# Fitting a nanobody to a mixed surface on ribonuclease H

A site that mixes oily and charged side chains poses two problems at once. A binder must cover the nonpolar patch closely enough to exclude water, while offering new partners to the polar groups it buries. Here the target was ribonuclease H from Gammaproteobacteria, an enzyme that cuts the RNA strand of RNA–DNA hybrids, and the binder was a 123-residue nanobody. All structures and outcomes below were computed, not measured.

Target sequence: METTVTSNAKEVINAYTDGSCITQKCLGGWAFILTRADKELERSGHERKTTSNRMELTAAIKALEVIYKKYPNNPITVHTDSQYVKNGITTWIRCWKRNGWRRSDRKPVLNADLWQKLDELNESMNVSWEWVKAHNGHPLNERVHMLAYSAIPQK

Starting nanobody: DVQLVESGGGLVQPGGSLRLSCAASGFILIDYLSGWFRQAPGKEREFIGAISAGSNRTFYAVSEWGRFTISRDNSKNTLYLQMNSLRPEDTAVYYCAAVTVSSRKSPSPLGYWGQGTLVTVSS

Numbering runs sequentially along each chain and follows no antibody scheme. The target presented M146 and Y149 on a helix, near the charged E142 and R143, with a strand at S20–I22 alongside. In the starting model, binder L33, F37, F47 and V99 surrounded target M146, while binder W113 lay against target Y149. Binder S52 and R57 gave target E142 a hydrogen bond and a salt bridge, respectively, and L110, in the binder's third binding loop (CDR3), reached the strand.

A script chose the mutations, and each round was compared with the incumbent, the best design up to that point.

## Round 1: S108N

When S108N went into the binder, predicted affinity for the target held. This CDR3 serine had no stable partner, whereas the longer asparagine hydrogen-bonded to target Q24. Binder L110, however, came away from target S20, C21 and I22, so gain and loss may have cancelled. The starting design remained the incumbent.

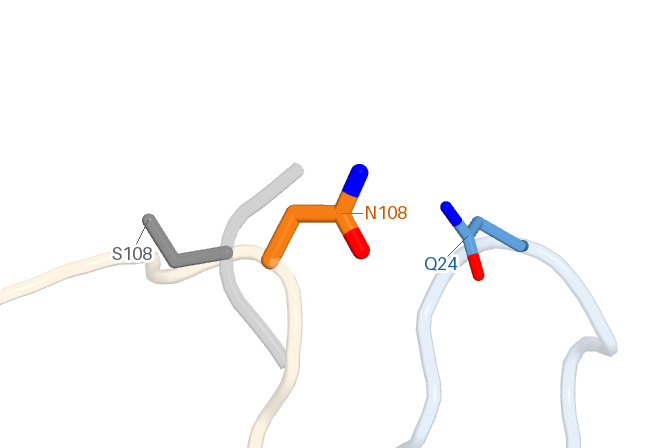
S108N near target Q24, with the old side chain in gray, the new one in orange and target residues in blue. Throughout, dashed lines are the polar contacts of just the one model drawn; the text counts only contacts that most of the models share.

## Round 2: K105R

Against the target, K105R made for an essentially unchanged binder in the prediction. Neither positively charged side chain engaged the target steadily from this CDR3 position. Binder L110 lost its contact with target I22 at no evident cost, and the mutation was not kept.

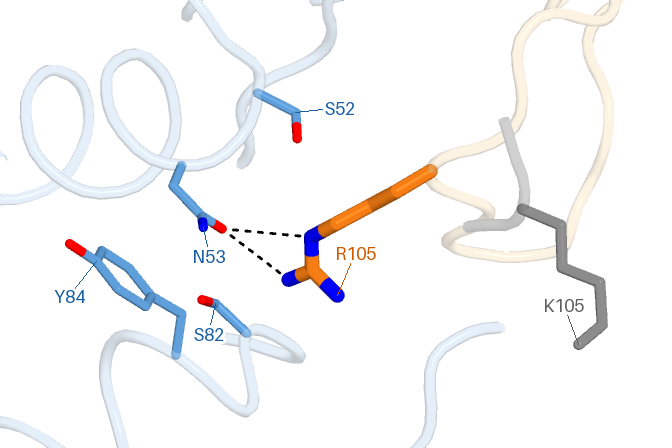
K105R with target S52, N53, S82 and Y84, the old binder overlaid on the new pose.

## Round 3: S34Y

Swapped into the incumbent, S34Y severely impaired predicted binding. The CDR1 serine had only grazed target M146, and with tyrosine the binder could not be placed reliably. A large ring may not fit so close to the nanobody's core. The variant was discarded.

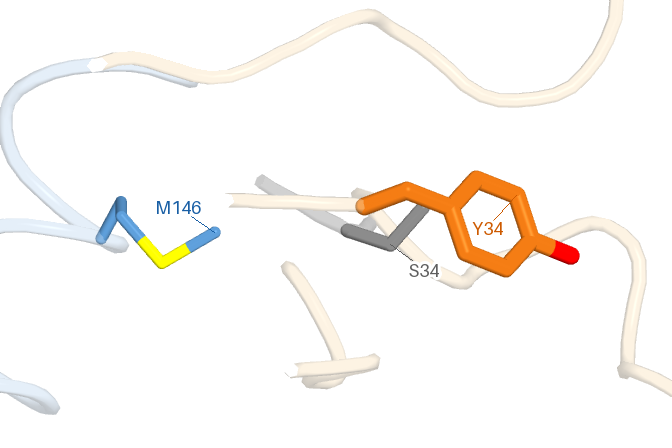
S34Y beside target M146.

## Round 4: S34A, V101N, S108N and P109V

When S34A, V101N, S108N and P109V went in together, predicted affinity rose, and the variant became the incumbent. In CDR1, A34 grazed target M146 just as serine had. In CDR3, N101 settled against target H135, where valine had only brushed target A134, H135 and H145.

The pose shifted, and binder L110 left the target strand. Binder positions 108 and 109, previously unengaged, took over that region. N108 rested on target T23 and hydrogen-bonded to its side chain and backbone, while V109 lay against target S20 and Y149 and paired its backbone with that of target C21. Proline has no backbone NH to donate, so its removal plausibly allowed this pairing, although no single mutation could be credited.

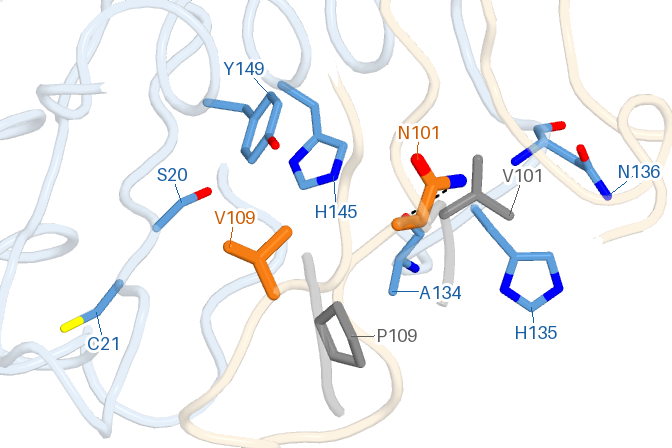
P109V and V101N with target S20, C21, H135, H145 and Y149, the old binder overlaid on the new pose.

## Round 5: G35M, F59Y, K105Y and G111Y

Together, G35M, F59Y, K105Y and G111Y made for a far worse predicted binder, and were dropped. In the incumbent, G35 of CDR1 had skimmed target M146, F59 of CDR2 had covered target P139, E142 and R143, and the G111 backbone in CDR3 had hydrogen-bonded to target Y149. Binder K105 had no lasting partner. The variant had no dependable pose. Crowding at the former glycines was a plausible cause, but the mutations were not separated.

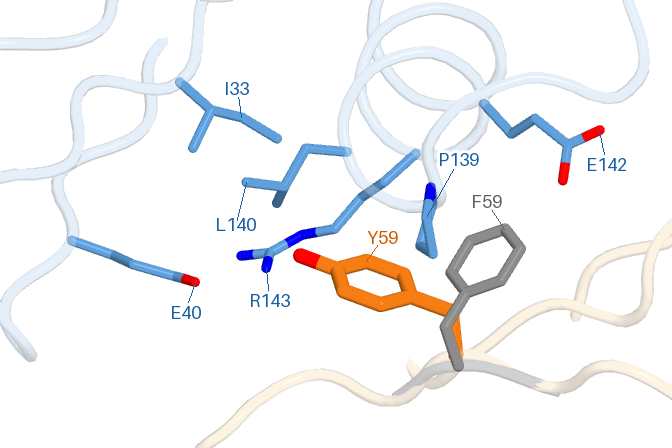
F59Y with target E40, P139, E142 and R143, the variant overlaid on the earlier pose.

## Round 6: V109H

Introduced into the incumbent, V109H impaired modelled binding. Histidine lost valine's contacts with target S20 and Y149 and its backbone pairing with target C21. Neighbouring binder N108 also loosened its hold on target T23. Valine is compact, branched and favors extended backbones, which probably suited the strand better than either histidine or proline. It stayed.

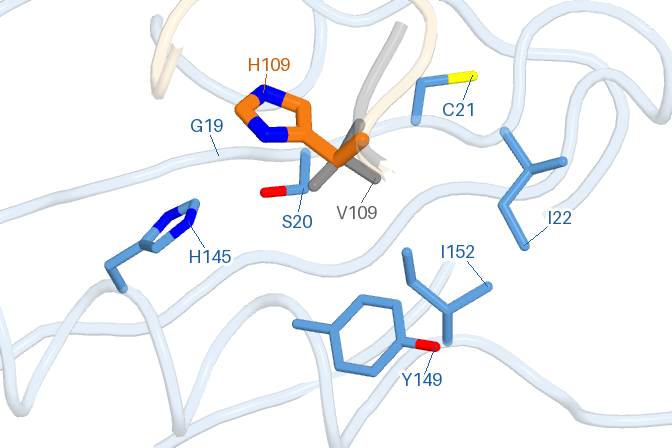
V109H among target S20, C21, I22 and Y149.

## Round 7: P107G

With P107G in the binder, computed affinity rose, and the mutation was carried forward. The CDR3 proline had leaned on target T23, whereas glycine only brushed target C21, T23 and S52. Lighter contact does not explain a gain, but removing the rigid ring may have let the adjacent binder residues sit with less strain.

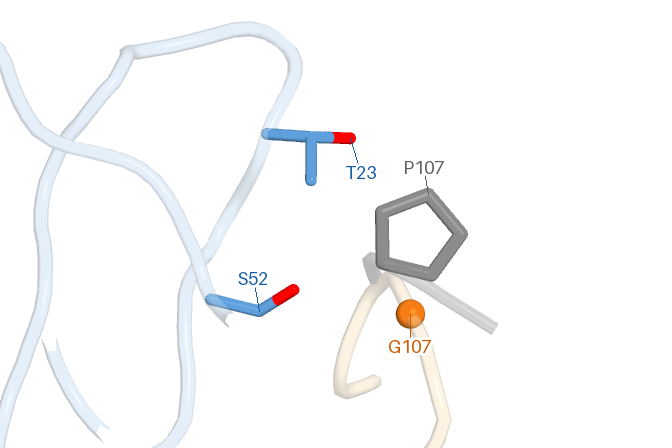
P107G near target T23 and S52.

## Round 8: K105R

Tried on the remodelled loop, K105R made for a binder of about the same predicted strength. As before, neither lysine nor arginine found a lasting partner on the target. The incumbent kept its lysine.

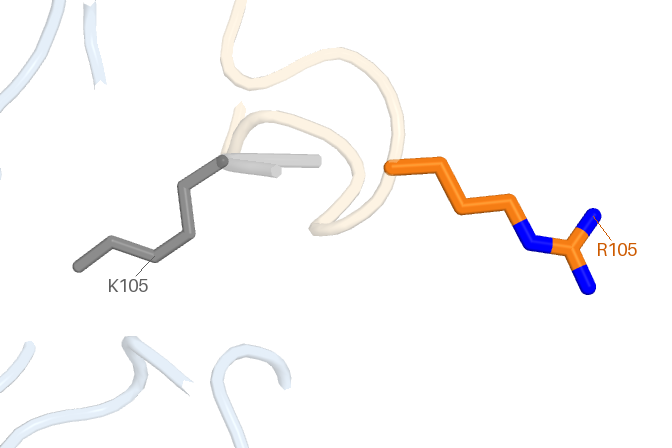
K105R with the old binder overlaid on the new pose and no target residue near enough to draw.

## Round 9: F59I, T100D, K105R and G111R

Swapped in as a group, F59I, T100D, K105R and G111R greatly impaired predicted binding, and none was kept. The binder's F59 ring had spanned target P139, E142 and R143, while its T100 and G111 backbones had hydrogen-bonded to target H145 and Y149, respectively. No trustworthy pose emerged for the variant. K105R had been harmless alone, so suspicion fell on the lost ring, the added acid or the replaced glycine.

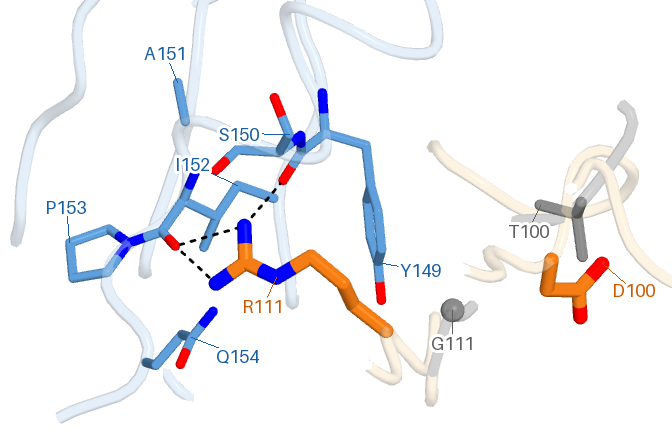
G111R and T100D with target residues Y149 through Q154.

## Round 10: G35W

When G35W was put into the binder, predicted affinity fell sharply. Glycine had scarcely reached target M146, and tryptophan pressed against target M146 and Y149. In the binder's framework, however, F37 lost target M146 and S150, and F47 lost target R143. The bulky indole apparently gained its contacts by propping its neighbours off the helix. Glycine was retained.

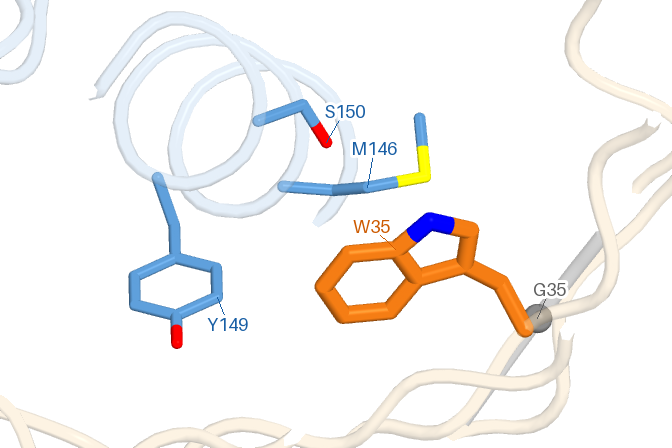
G35W beside target M146, Y149 and S150.

## Round 11: L110I

Against the target, L110I made for a better predicted binder and a new incumbent. Neither leucine, by this stage, nor isoleucine touched the target consistently, so the contacts did not explain the result. Branching nearer the backbone might have steadied CDR3 beside binder V109.

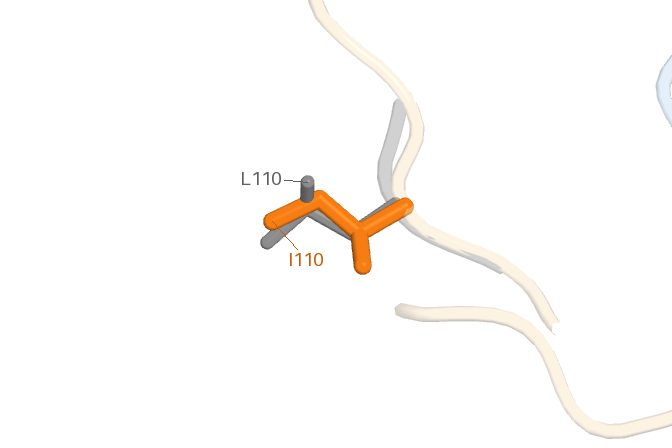
L110I, with no target residue near enough to draw.

## Round 12: N101D

Placed in the incumbent, N101D did not appreciably alter modelled binding. Amide and acid alike only skimmed target H135 and H145, suggesting that this CDR3 position was exposed enough to tolerate a negative charge. Asparagine stayed.

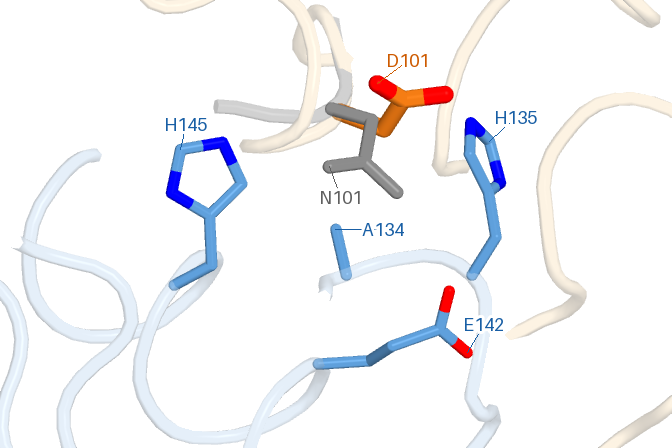
N101D near target A134, H135, E142 and H145.

## Round 13: S52N, T100Q, N101R and S102H

When S52N, T100Q, N101R and S102H went into the binder, predicted affinity fell steeply, and the incumbent stood. In CDR2, N52 hydrogen-bonded to the backbone of target G137, where serine had bonded to target E142. In CDR3, Q100 lost the backbone bond to target H145, and H102 lost serine's faint contacts with target D81, A134 and H145. Binder W113 also left target Q154.

Binder R101 did form salt bridges with target D18, E56 and D81, and a hydrogen bond to target H145. Charged groups must shed water to pair, however, so these may have returned too little to offset the losses. The blame could not be assigned to one mutation.

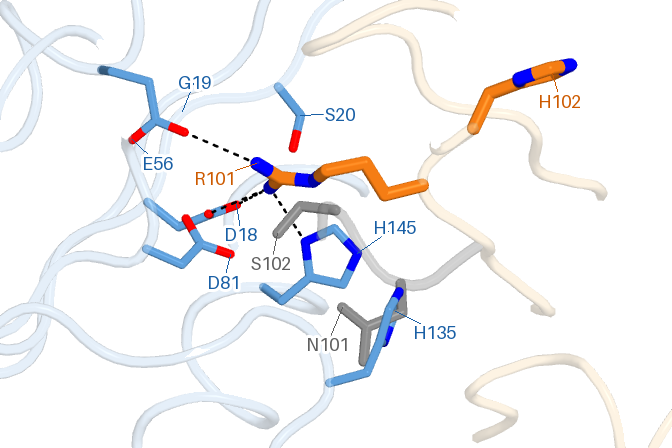
N101R and S102H with target D18, E56, D81, H135 and H145, the old binder overlaid on the new pose.

## Round 14: T100R

T100R made for a binder predicted to be about as good as the incumbent, and was not kept. Arginine lost threonine's backbone bond to target H145, and binder N108 gave up part of its hold on target T23. In apparent compensation, binder L33 met target H145, binder G107 paired backbones with target C21, and binder N108 hydrogen-bonded to target S52.

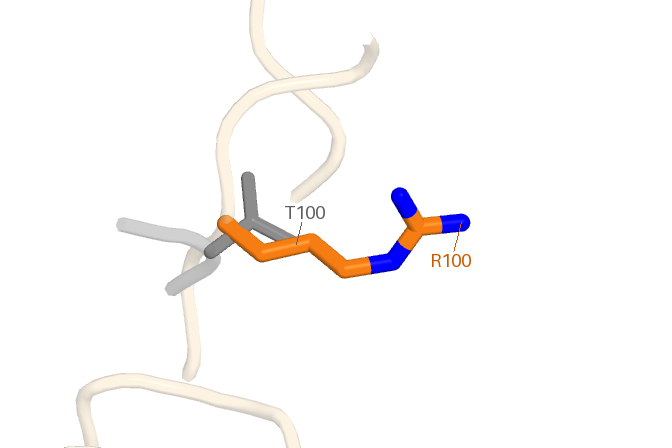
T100R, with no target residue within drawing distance.

## Round 15: R57L

Swapped into the incumbent, R57L left computed binding about the same. The CDR2 arginine only brushed target G137 and P139 in this design, and leucine rested on target G137. So peripheral a contact probably added little, and arginine remained.

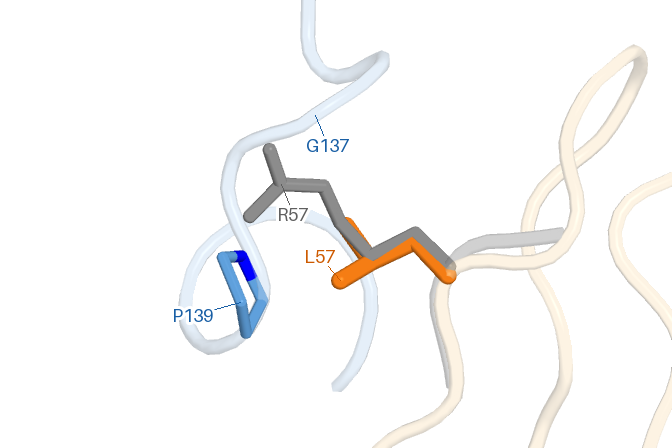
R57L near target G137 and P139.

## Round 16: G111A

With G111A in the binder, predicted affinity fell drastically. The glycine backbone had hydrogen-bonded to target Y149, and adding just a methyl group left no reliable pose. This CDR3 position probably lacked room for a side chain or needed a backbone shape that favors glycine. That would also fit rounds 5 and 9, which put tyrosine and arginine here. Glycine was kept.

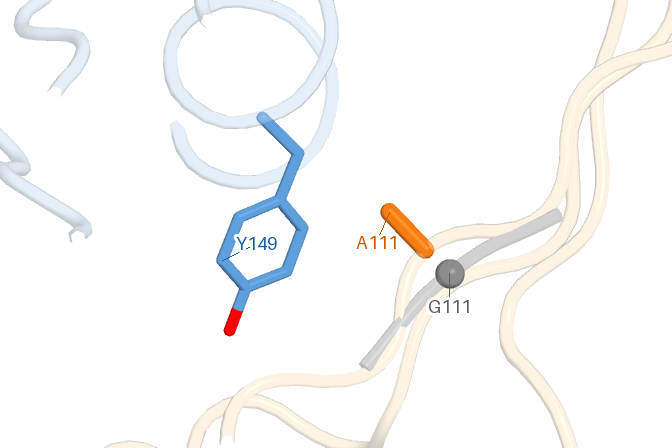
G111A beside target Y149.

## Round 17: S103Y

Against the target, S103Y made for no clear change in predicted binding. The CDR3 serine had grazed target A134 and H135, and tyrosine lay against target A134. A ring on so small a loop residue may have buried little surface, and the incumbent was unchanged.

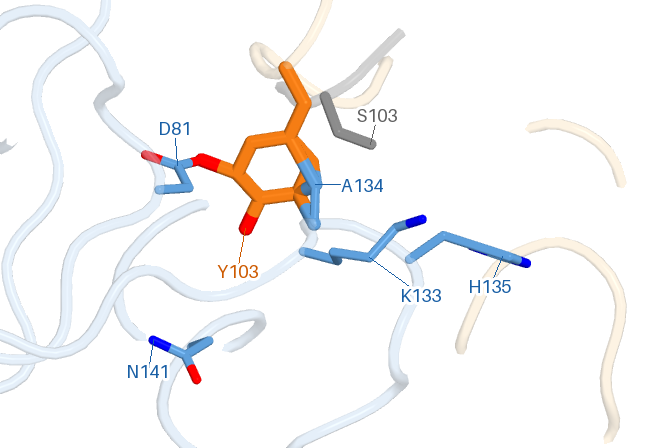
S103Y with target D81, K133, A134, H135 and N141.

## Round 18: A97M

Introduced into the incumbent, A97M boosted predicted binding and was adopted. At the base of CDR3, alanine had hardly reached target M146, whereas methionine nestled against target M146 and Y149. Binder A50 also gained contact with target M146, although binder Y112 lost its backbone bond to target Y149. The flexible, nonpolar chain likely filled spare space, reaching the same target residues as W35 in round 10 without dislodging binder F37.

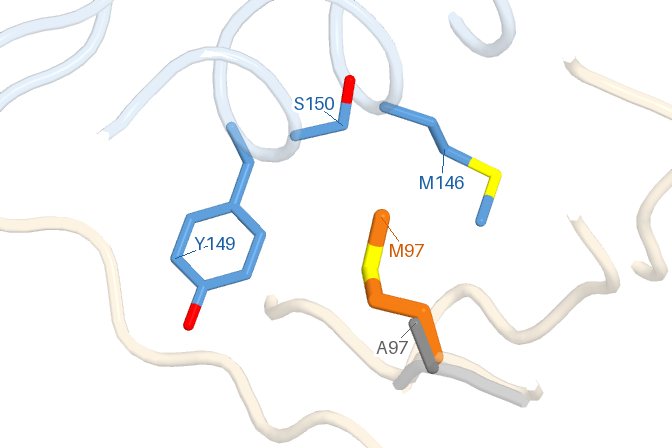
A97M beside target M146, Y149 and S150.

## What this target wants from a binder

The best design carried S34A, A97M, V101N, P107G, S108N, P109V and L110I. It was predicted to bind far better than the starting nanobody, with a confidently modelled interface.

Final nanobody: DVQLVESGGGLVQPGGSLRLSCAASGFILIDYLAGWFRQAPGKEREFIGAISAGSNRTFYAVSEWGRFTISRDNSKNTLYLQMNSLRPEDTAVYYCMAVTNSSRKSGNVIGYWGQGTLVTVSS

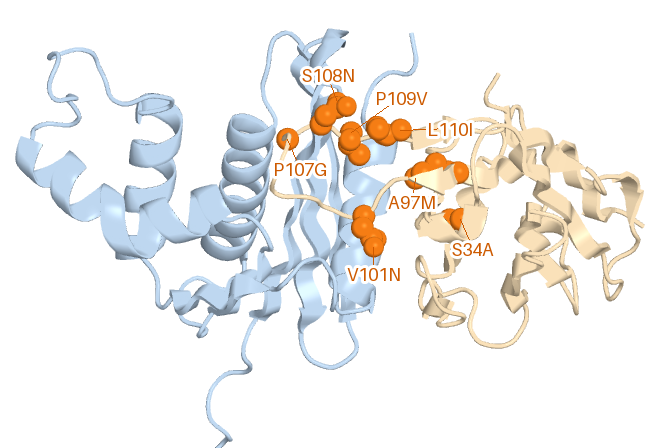
The whole final complex, with the target in pale blue, the binder in pale orange and side chains that differ from the start as orange spheres.

The predictions favored a close, nonpolar cover over target M146 and Y149, supplied by binder L33, F37, A50, M97, V99 and W113. Beside it, the aromatic binder residues F47 and F59 lay against target R143, while binder S52 and R57 gave target E142 polar partners, though leucine was tolerated at 57.

Along target S20–T23, the predictions favored a CDR3 able to pair backbones with the strand. That meant flexible glycine at binder 107, hydrogen-bonding asparagine at 108 (neutral when tried alone), compact valine at 109 and isoleucine at 110. The single mutations tried at binder 100, 101, 103 and 105 made little difference.

The predictions disfavored large rings at binder 34 and 35, histidine at 109 and even alanine in place of G111. They favored added bulk where there appeared to be room for it, as at binder 97, and gave no assurance that a new contact, even a salt bridge, would repay the ones lost.